Designing a nanobody against Smed_3545

The site on Smed_3545, a UPF0102 protein from Sinorhizobium medicae, mixes greasy and charged chemistry at close quarters. One helix places F68, I72 and F73 beside acidic D69 and D70, while a strand and the loop after it present R116, H117, L118, T119 and D120. A binder has to cover nonpolar surface without stranding the polar groups that lose their water.

All structures and binding outcomes described here were predicted by computation, not measured. Numbering is sequential along each chain and follows no antibody scheme.

Target sequence: MKAERSDDLKLKALKRGHLAEYRAALCLILKGYRIVAMRYRTRLGEIDIIARRGDLIACVEVKARRSFDDAIFAVSSTAQRRIRAASEVWLSRQGDFHRLSLRYDIVAVMPWRWPRHLTDAF

Starting nanobody: EVQLLESGGGEVQPGGSLRLSCAASGFTLSDYLMSWYRQAPGKQREWVSIISTRGRTKYAESVKGRFTISRDNAKNTLYLQMSSLRAEDTAVYYCARADDDRRAPGGIYYYYWGQGTLVTVKP

Modelled complex:
């Protein structure tokens, strides 16, 4: 009961002020990615983080949840389609788009734990 | 060591069914997040389905309602039941295990992969 309330408060704090996205970005930076864009919006959708490592472009959805399992299963089919659509818009604007490969990842941000990064998640 | 061996692929007519198997060795399959992926000729690898340690399942929109992921813990085997197959389902299918990167602190993930099994749906 106390642990559940504390997790709820921490989770609420993670969602406010985009704290989850900053923690996810830090996780990616420490893994050698360069952050290319945050909250990249198009008419077709939004991508929470676009990160690059060499010719690999990670289009990242960030989910703040109590568990990794909950975060993975919080990404809907609609969100997947919108993220993919937005990623094609982003790719079309890159001068070197022929060399780039897109990958779609999830970063789970959980109370009291380091973010967990699932590559090639959708 | 960790090994994943896919089987059950083959040729099938449109509307047909196949069941793919992924025999796991070197680990207990139910302790890990497990996925199916596929790769059609000339295309990038595409996620198909995932099953969590707690048995929750999720599917790509293109296969939802037609494919079912499951596991048999006694046989340490992951399954993909495919039905209402279409020409666009033709691909090499892979099973994969998510894992932490042991060389980096903080629970960084990467997948162990099988060799794949070919599914061909005739036009």
């Amino acid at each position: 009961m106390k642990a559940e309330r504390s997790d709820d408060l921490k989770l609420k704090a993670l969602k406010r002020g985009h704290l989850a996205e900053y923690r996810a970005a830090l996780c990616l930076i420490l893994k050698g990615y360069r952050i290319v864009a945050m909250r990249y919006r198009t008419r077709l959708g939004e991508i929470d983080i676009i990160a690059r490592r060499g010719d690999l472009i990670a289009c990242v959805e960030v989910k703040a949840r109590r568990s990794f399992d909950d975060a993975i299963f919080a990404v809907s089919s609609t969100a997947q389609r919108r993220i993919r659509a937005a990623s094609e818009v982003w790719l079309s604007r890159q001068g070197d788009f022929h060399r780039l490969s897109l990958r779609y990842d999830i970063v789970a941000v959980m109370p009291w734990r380091w973010p967990r990064h699932l590559t090639d998640a959708f | 060591e960790v090994q994943l061996l896919e089987s059950g692929g083959g040729e099938v007519q449109p509307g047909g069914s196949l069941r793919l198997s992924c025999a796991a060795s070197g680990f207990t399959l139910s302790d890990y997040l497990m996925s199916w992926y596929r790769q059609a000729p000339g295309k990038q690898r595409e996620w198909v389905s995932i099953i969590s340690t707690r048995g929750r399942t999720k599917y790509a929109e293109s296969v939802k309602g037609r494919f079912t992921i499951s596991r048999d813990n006694a046989k340490n085997t992951l399954y993909l039941q495919m039905s209402s197959l279409r020409a666009e389902d033709t691909a090499v299918y892979y099973c994969a295990r998510a894992d932490d990167d042991r060389r980096a602190p903080g629970g960084i993930y990467y997948y162990y992969w099988g060799q794949g099994t070919l599914v061909t749906v005739k036009p």

Each trial was compared with the parent sequence, meaning the best design up to that point.

Trial 1. The CDR3 mutations D100E and P105L outperformed the start in silico and were carried forward. E100 kept the salt bridge to target R116. Where proline had made no steady contact, L105 lay against target L30 and K31, and its backbone hydrogen-bonded to W114. Binder I108 also shifted onto target F68 and L118 and paired with the H117 backbone, suggesting a better-seated loop.

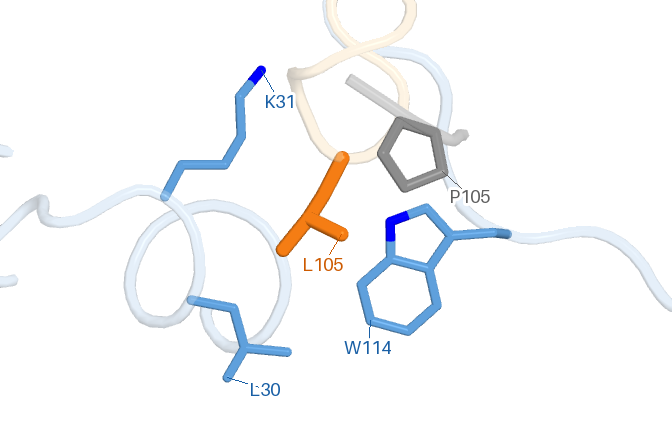
P105L near target L30, K31 and W114, with the old binder overlaid on the new pose (old side chain gray, new orange, target residues blue). Only one of the repeated predictions is pictured each time, with dashes for its possible hydrogen bonds; the text follows the consensus of the predictions, so the two can differ.

Trial 2. Combining R56L and K58F in CDR2 with A98M and L105E in CDR3 was far inferior by the score. In the parent sequence, R56 had formed salt bridges with target D69 and D70, and K58 had bonded to the target backbone. The variant could not be placed reliably, and no single mutation could be blamed.

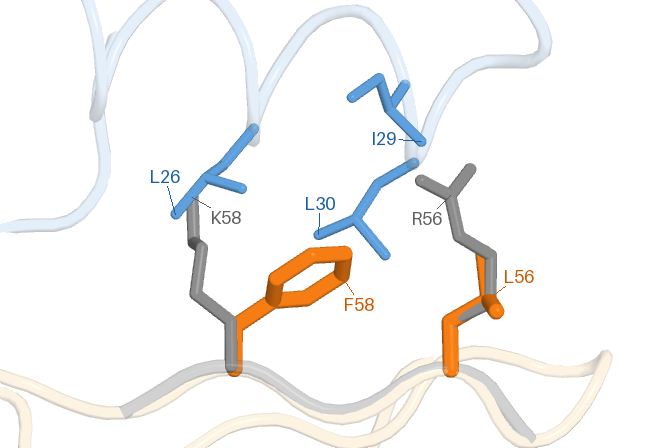
K58F and R56L, with the old binder overlaid on the new pose and target L26, I29 and L30 drawn.

Trial 3. R56I alone, in CDR2, underperformed badly in silico, again without a reliable pose. Arginine had paired with target D69 and D70 while resting against F73. Isoleucine offers nonpolar bulk but no charge, so the salt bridges were probably an anchor.

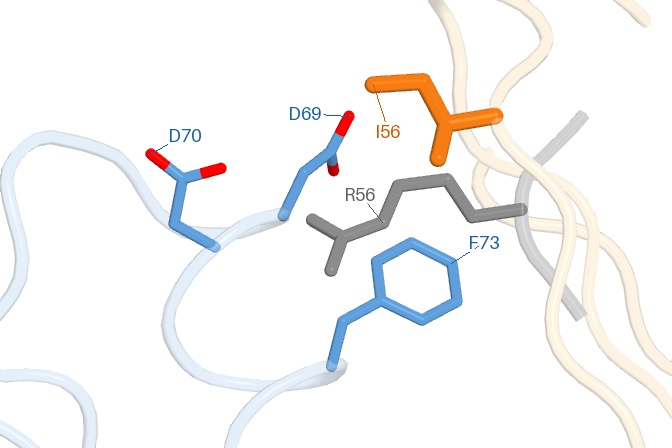
R56I with target D69, D70 and F73.

Trial 4. The CDR3 reversion E100D was expected to hurt. Either acid reached target R116, but with aspartate, binder I108 lost a backbone hydrogen bond to target T119, despite new framework contacts elsewhere. Glutamate's extra methylene may have let the salt bridge coexist with that pairing.

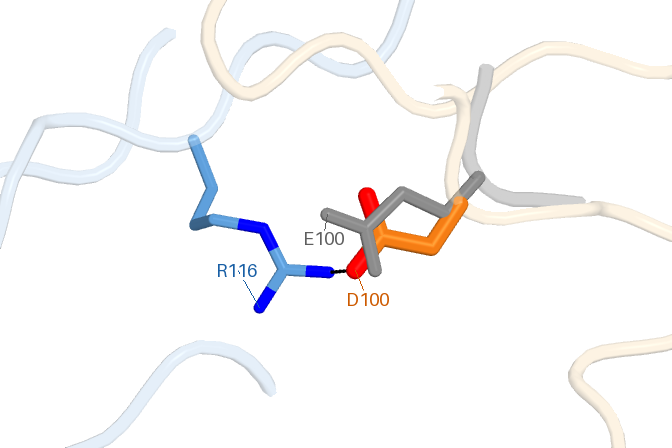
E100D beside target R116.

Trial 5. K58R in CDR2 was superior by the score and entered the parent sequence. Both residues leaned on target F73, but lysine bonded to the backbone of target I72 and V75, and arginine to that of I72 and A121. The broader guanidinium group may have fitted better between helix and loop.

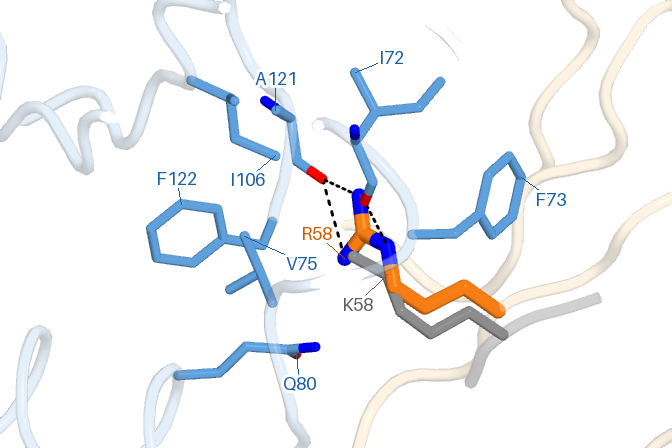
K58R among target I72, F73, V75 and A121.

Trial 6. Two reversions together, R58K and L105P, underperformed by a wide margin in silico. K58 lacked arginine's bonds to target I72 and A121, bonding to V75 instead. P105 left target K31 and only grazed W114, and binder L33 came away from target F68 and I72. Proline's rigidity and missing backbone NH plausibly added to lysine's cost.

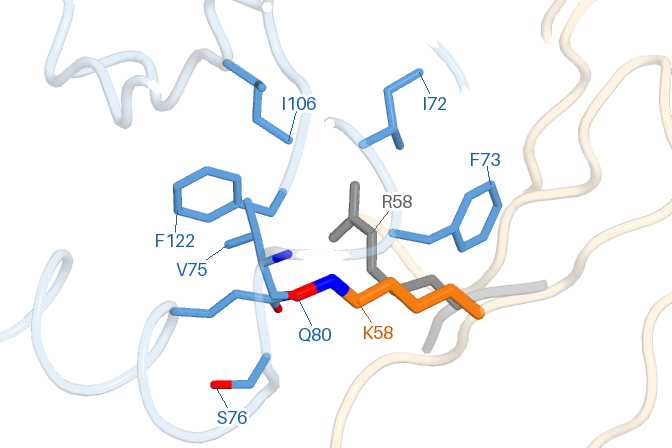
R58K among target I72, F73 and V75.

Trial 7. With R58M in CDR2, the score stayed about level, so arginine remained. Methionine kept the contact with target F73 but made neither backbone hydrogen bond, while binder T53, E61 and K64 gained polar contacts. Arginine's bonds therefore seemed replaceable, and hydrogen bonding alone did not explain its advantage over lysine.

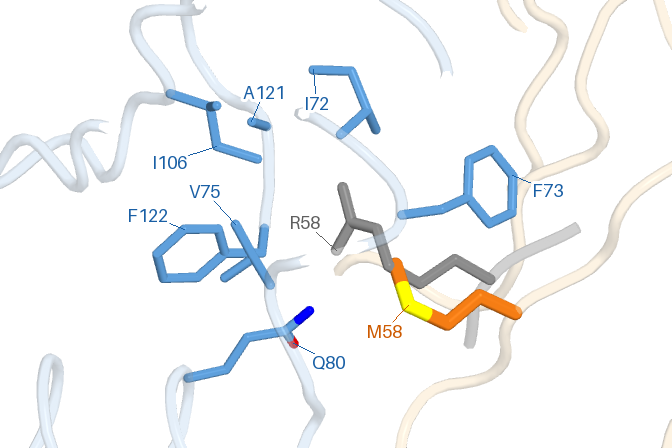
R58M among target I72, F73 and A121.

Trial 8. R54S in CDR2, with R103S, Y110W and Y111G in CDR3, made little difference in silico and was not kept. S54 hydrogen-bonded to target D69 and W110 to the target D120 backbone, where their predecessors had only brushed the surface. Binder positions 103 and 111 had no steady contact before or after. Losses elsewhere, including binder G106's pairing with target H117, may have offset the gains.

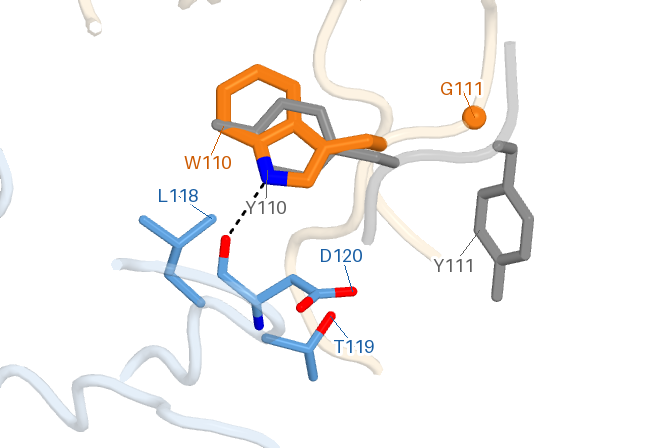
Y110W and Y111G near target L118, T119 and D120.

Trial 9. R58K plus the CDR3 mutations G106D, I108V and Y109S proved inferior by the score. D106 traded backbone pairing with target H117 for salt bridges to target R53 and R103. V108 kept its backbone bonds but no longer reached target R116, and S109 replaced packing on target T119 with a hydrogen bond. The new polar contacts did not rescue a set containing lysine, already disfavored at position 58.

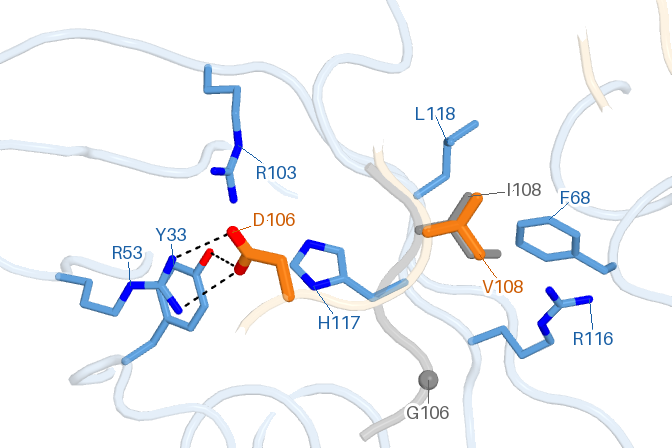
I108V and G106D with target R53, F68, R103, R116 and H117.

Trial 10. R54S in CDR2 and R102P in CDR3 were together neutral by the score, leaving the parent sequence unchanged. Serine again bonded to target D69, which arginine had scarcely reached. Neither residue at binder position 102 engaged the target steadily.

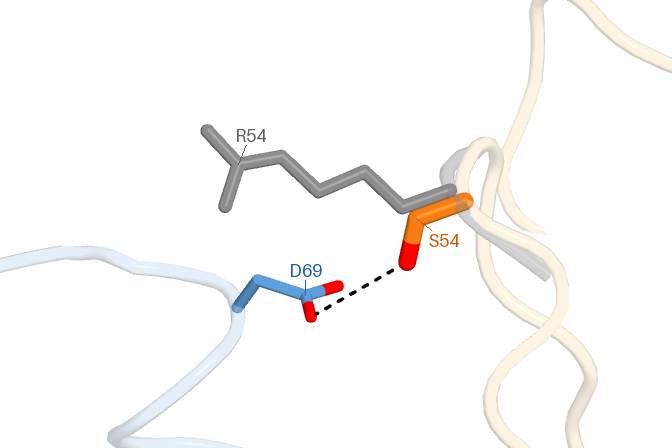
R54S beside target D69.

Trial 11. R54S and R102P, now joined by A104G and Y110W in CDR3, outperformed the parent sequence in silico, and all four were kept. S54 bonded to target D69, while P102 and G104 made no steady contact. Unlike the loosely placed tyrosine, W110 covered target L118 and bonded to the T119 backbone, as suits a broad ring bearing an NH donor. Tryptophan was a plausible contributor, but it was not isolated and had belonged to a neutral set in trial 8.

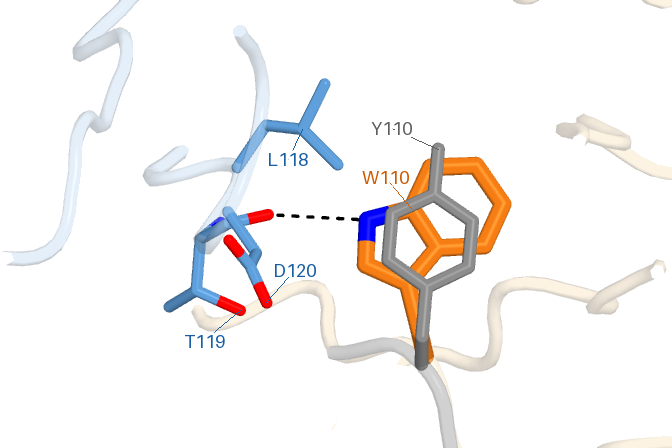
Y110W near target L118, T119 and D120.

Trial 12. The paired reversions R58K and W110Y were expected to hurt. K58 retained target I72 and F73 but lost A121, and Y110 only skimmed the surface that tryptophan had covered. Binder L33 again left target F68 and I72. The two mutations' effects could not be separated.

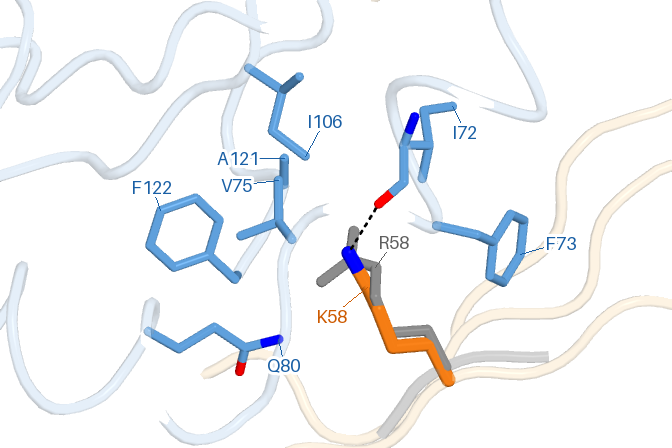
R58K with target I72, F73 and A121.

Trial 13. G107E in CDR3 roughly tied with the parent sequence in silico and was not adopted. Glycine had made only glancing contact, whereas glutamate formed salt bridges with target R53 and R103 and a hydrogen bond with target Y33. The cost of desolvating these charges, or binder L105's lost bond to target W114, may have canceled the benefit.

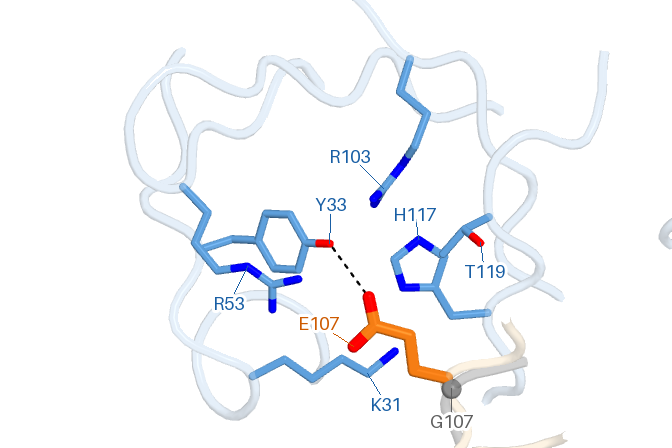
G107E among target K31, Y33, R53 and R103.

Trial 14. The CDR3 pair I108T and W110Q underperformed in silico. T108 gained a hydrogen bond to target R116 but lost isoleucine's contact with F68 and its pairing with T119. Q110 hardly reached target L118. This largely nonpolar patch probably suited the polar replacements less well.

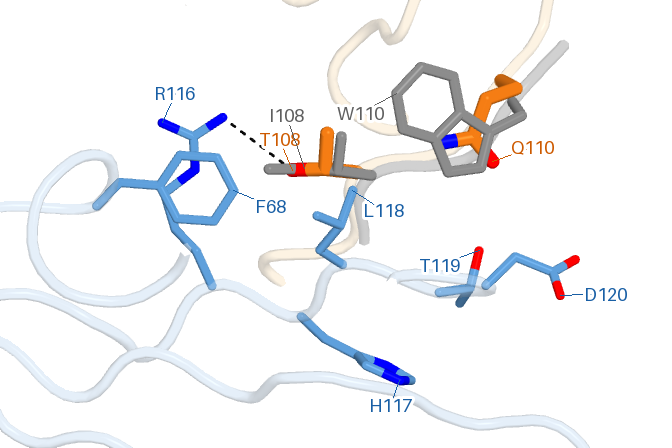
I108T and W110Q with target F68, R116, L118 and T119.

Trial 15. L33M in CDR1 was expected neither to help nor to hurt, and leucine stayed. Methionine still touched target F68 and L118 but not I72, and binder R56 lost its bridge to target D69. Either hydrophobic side chain appeared adequate here.

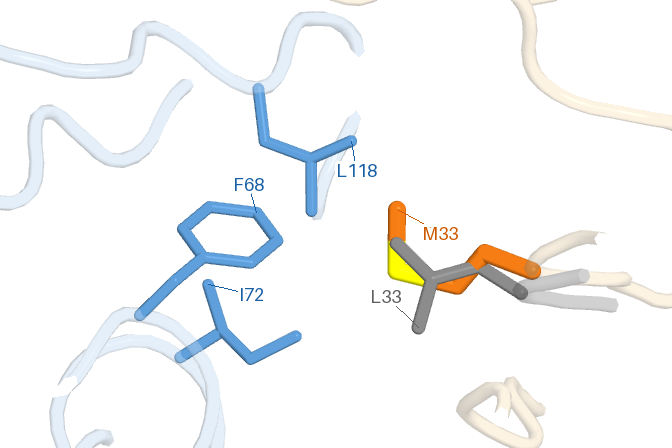
L33M among target F68, I72 and L118.

Trial 16. D31E in CDR1, with L105S, I108A and W110Y in CDR3, was greatly inferior by the score. Binder position 31 had no steady contact either way. S105 and Y110 disengaged, and A108 lost isoleucine's packing on target F68, R116 and L118 along with its backbone pairing. Weakening three hydrophobic contacts at once probably unseated the loop.

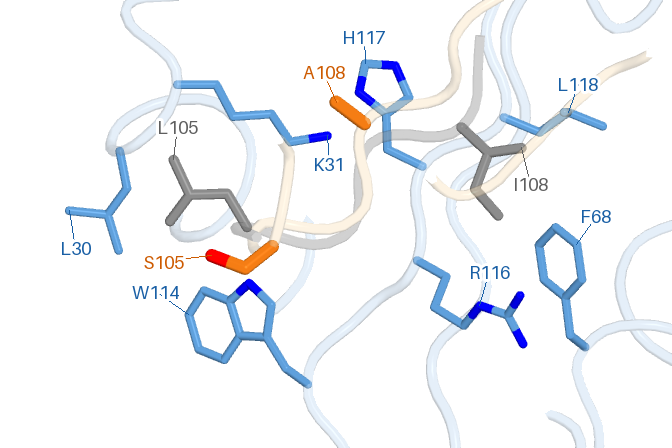
I108A and L105S with target K31, F68, W114, H117 and L118.

The best design overall came from trial 11 and carried R54S, K58R, D100E, R102P, A104G, P105L and Y110W. It far outperformed the start in silico, and its interface was predicted with confidence.

Final nanobody: EVQLLESGGGEVQPGGSLRLSCAASGFTLSDYLMSWYRQAPGKQREWVSIISTSGRTRYAESVKGRFTISRDNAKNTLYLQMSSLRAEDTAVYYCARADEDPRGLGGIYWYYWGQGTLVTVKP

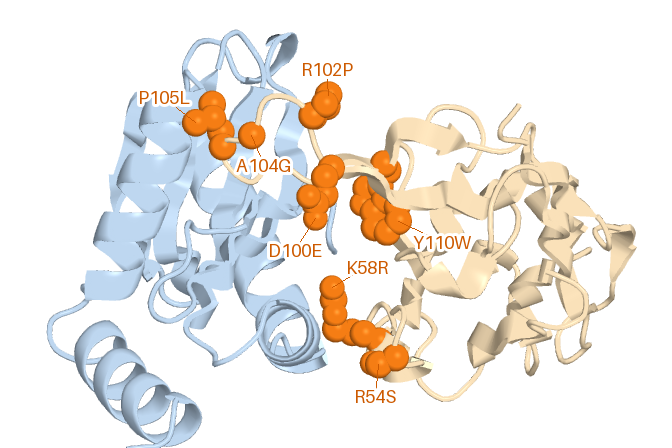
The final complex, with the target pale blue, the binder pale orange and side chains that differ from the start as orange spheres.

On the target's helix, the predictions favored binder R56 against D69 and D70, arginine or methionine at 58 against F73, and leucine or methionine at 33 against F68. Along the target's strand, they favored glutamate at binder position 100 facing R116, and a CDR3 combining backbone hydrogen bonds with hydrophobic L105, I108 and W110, although those three were only changed alongside other positions. Binder Y37, W47, I50, S52 and E61 also made contacts but went untested. The predictions argued against removing the charge at 56, using lysine at 58 or aspartate at 100, and making the CDR3 hydrophobic residues smaller or more polar. Extra salt bridges to target R53 and R103 brought no predicted gain.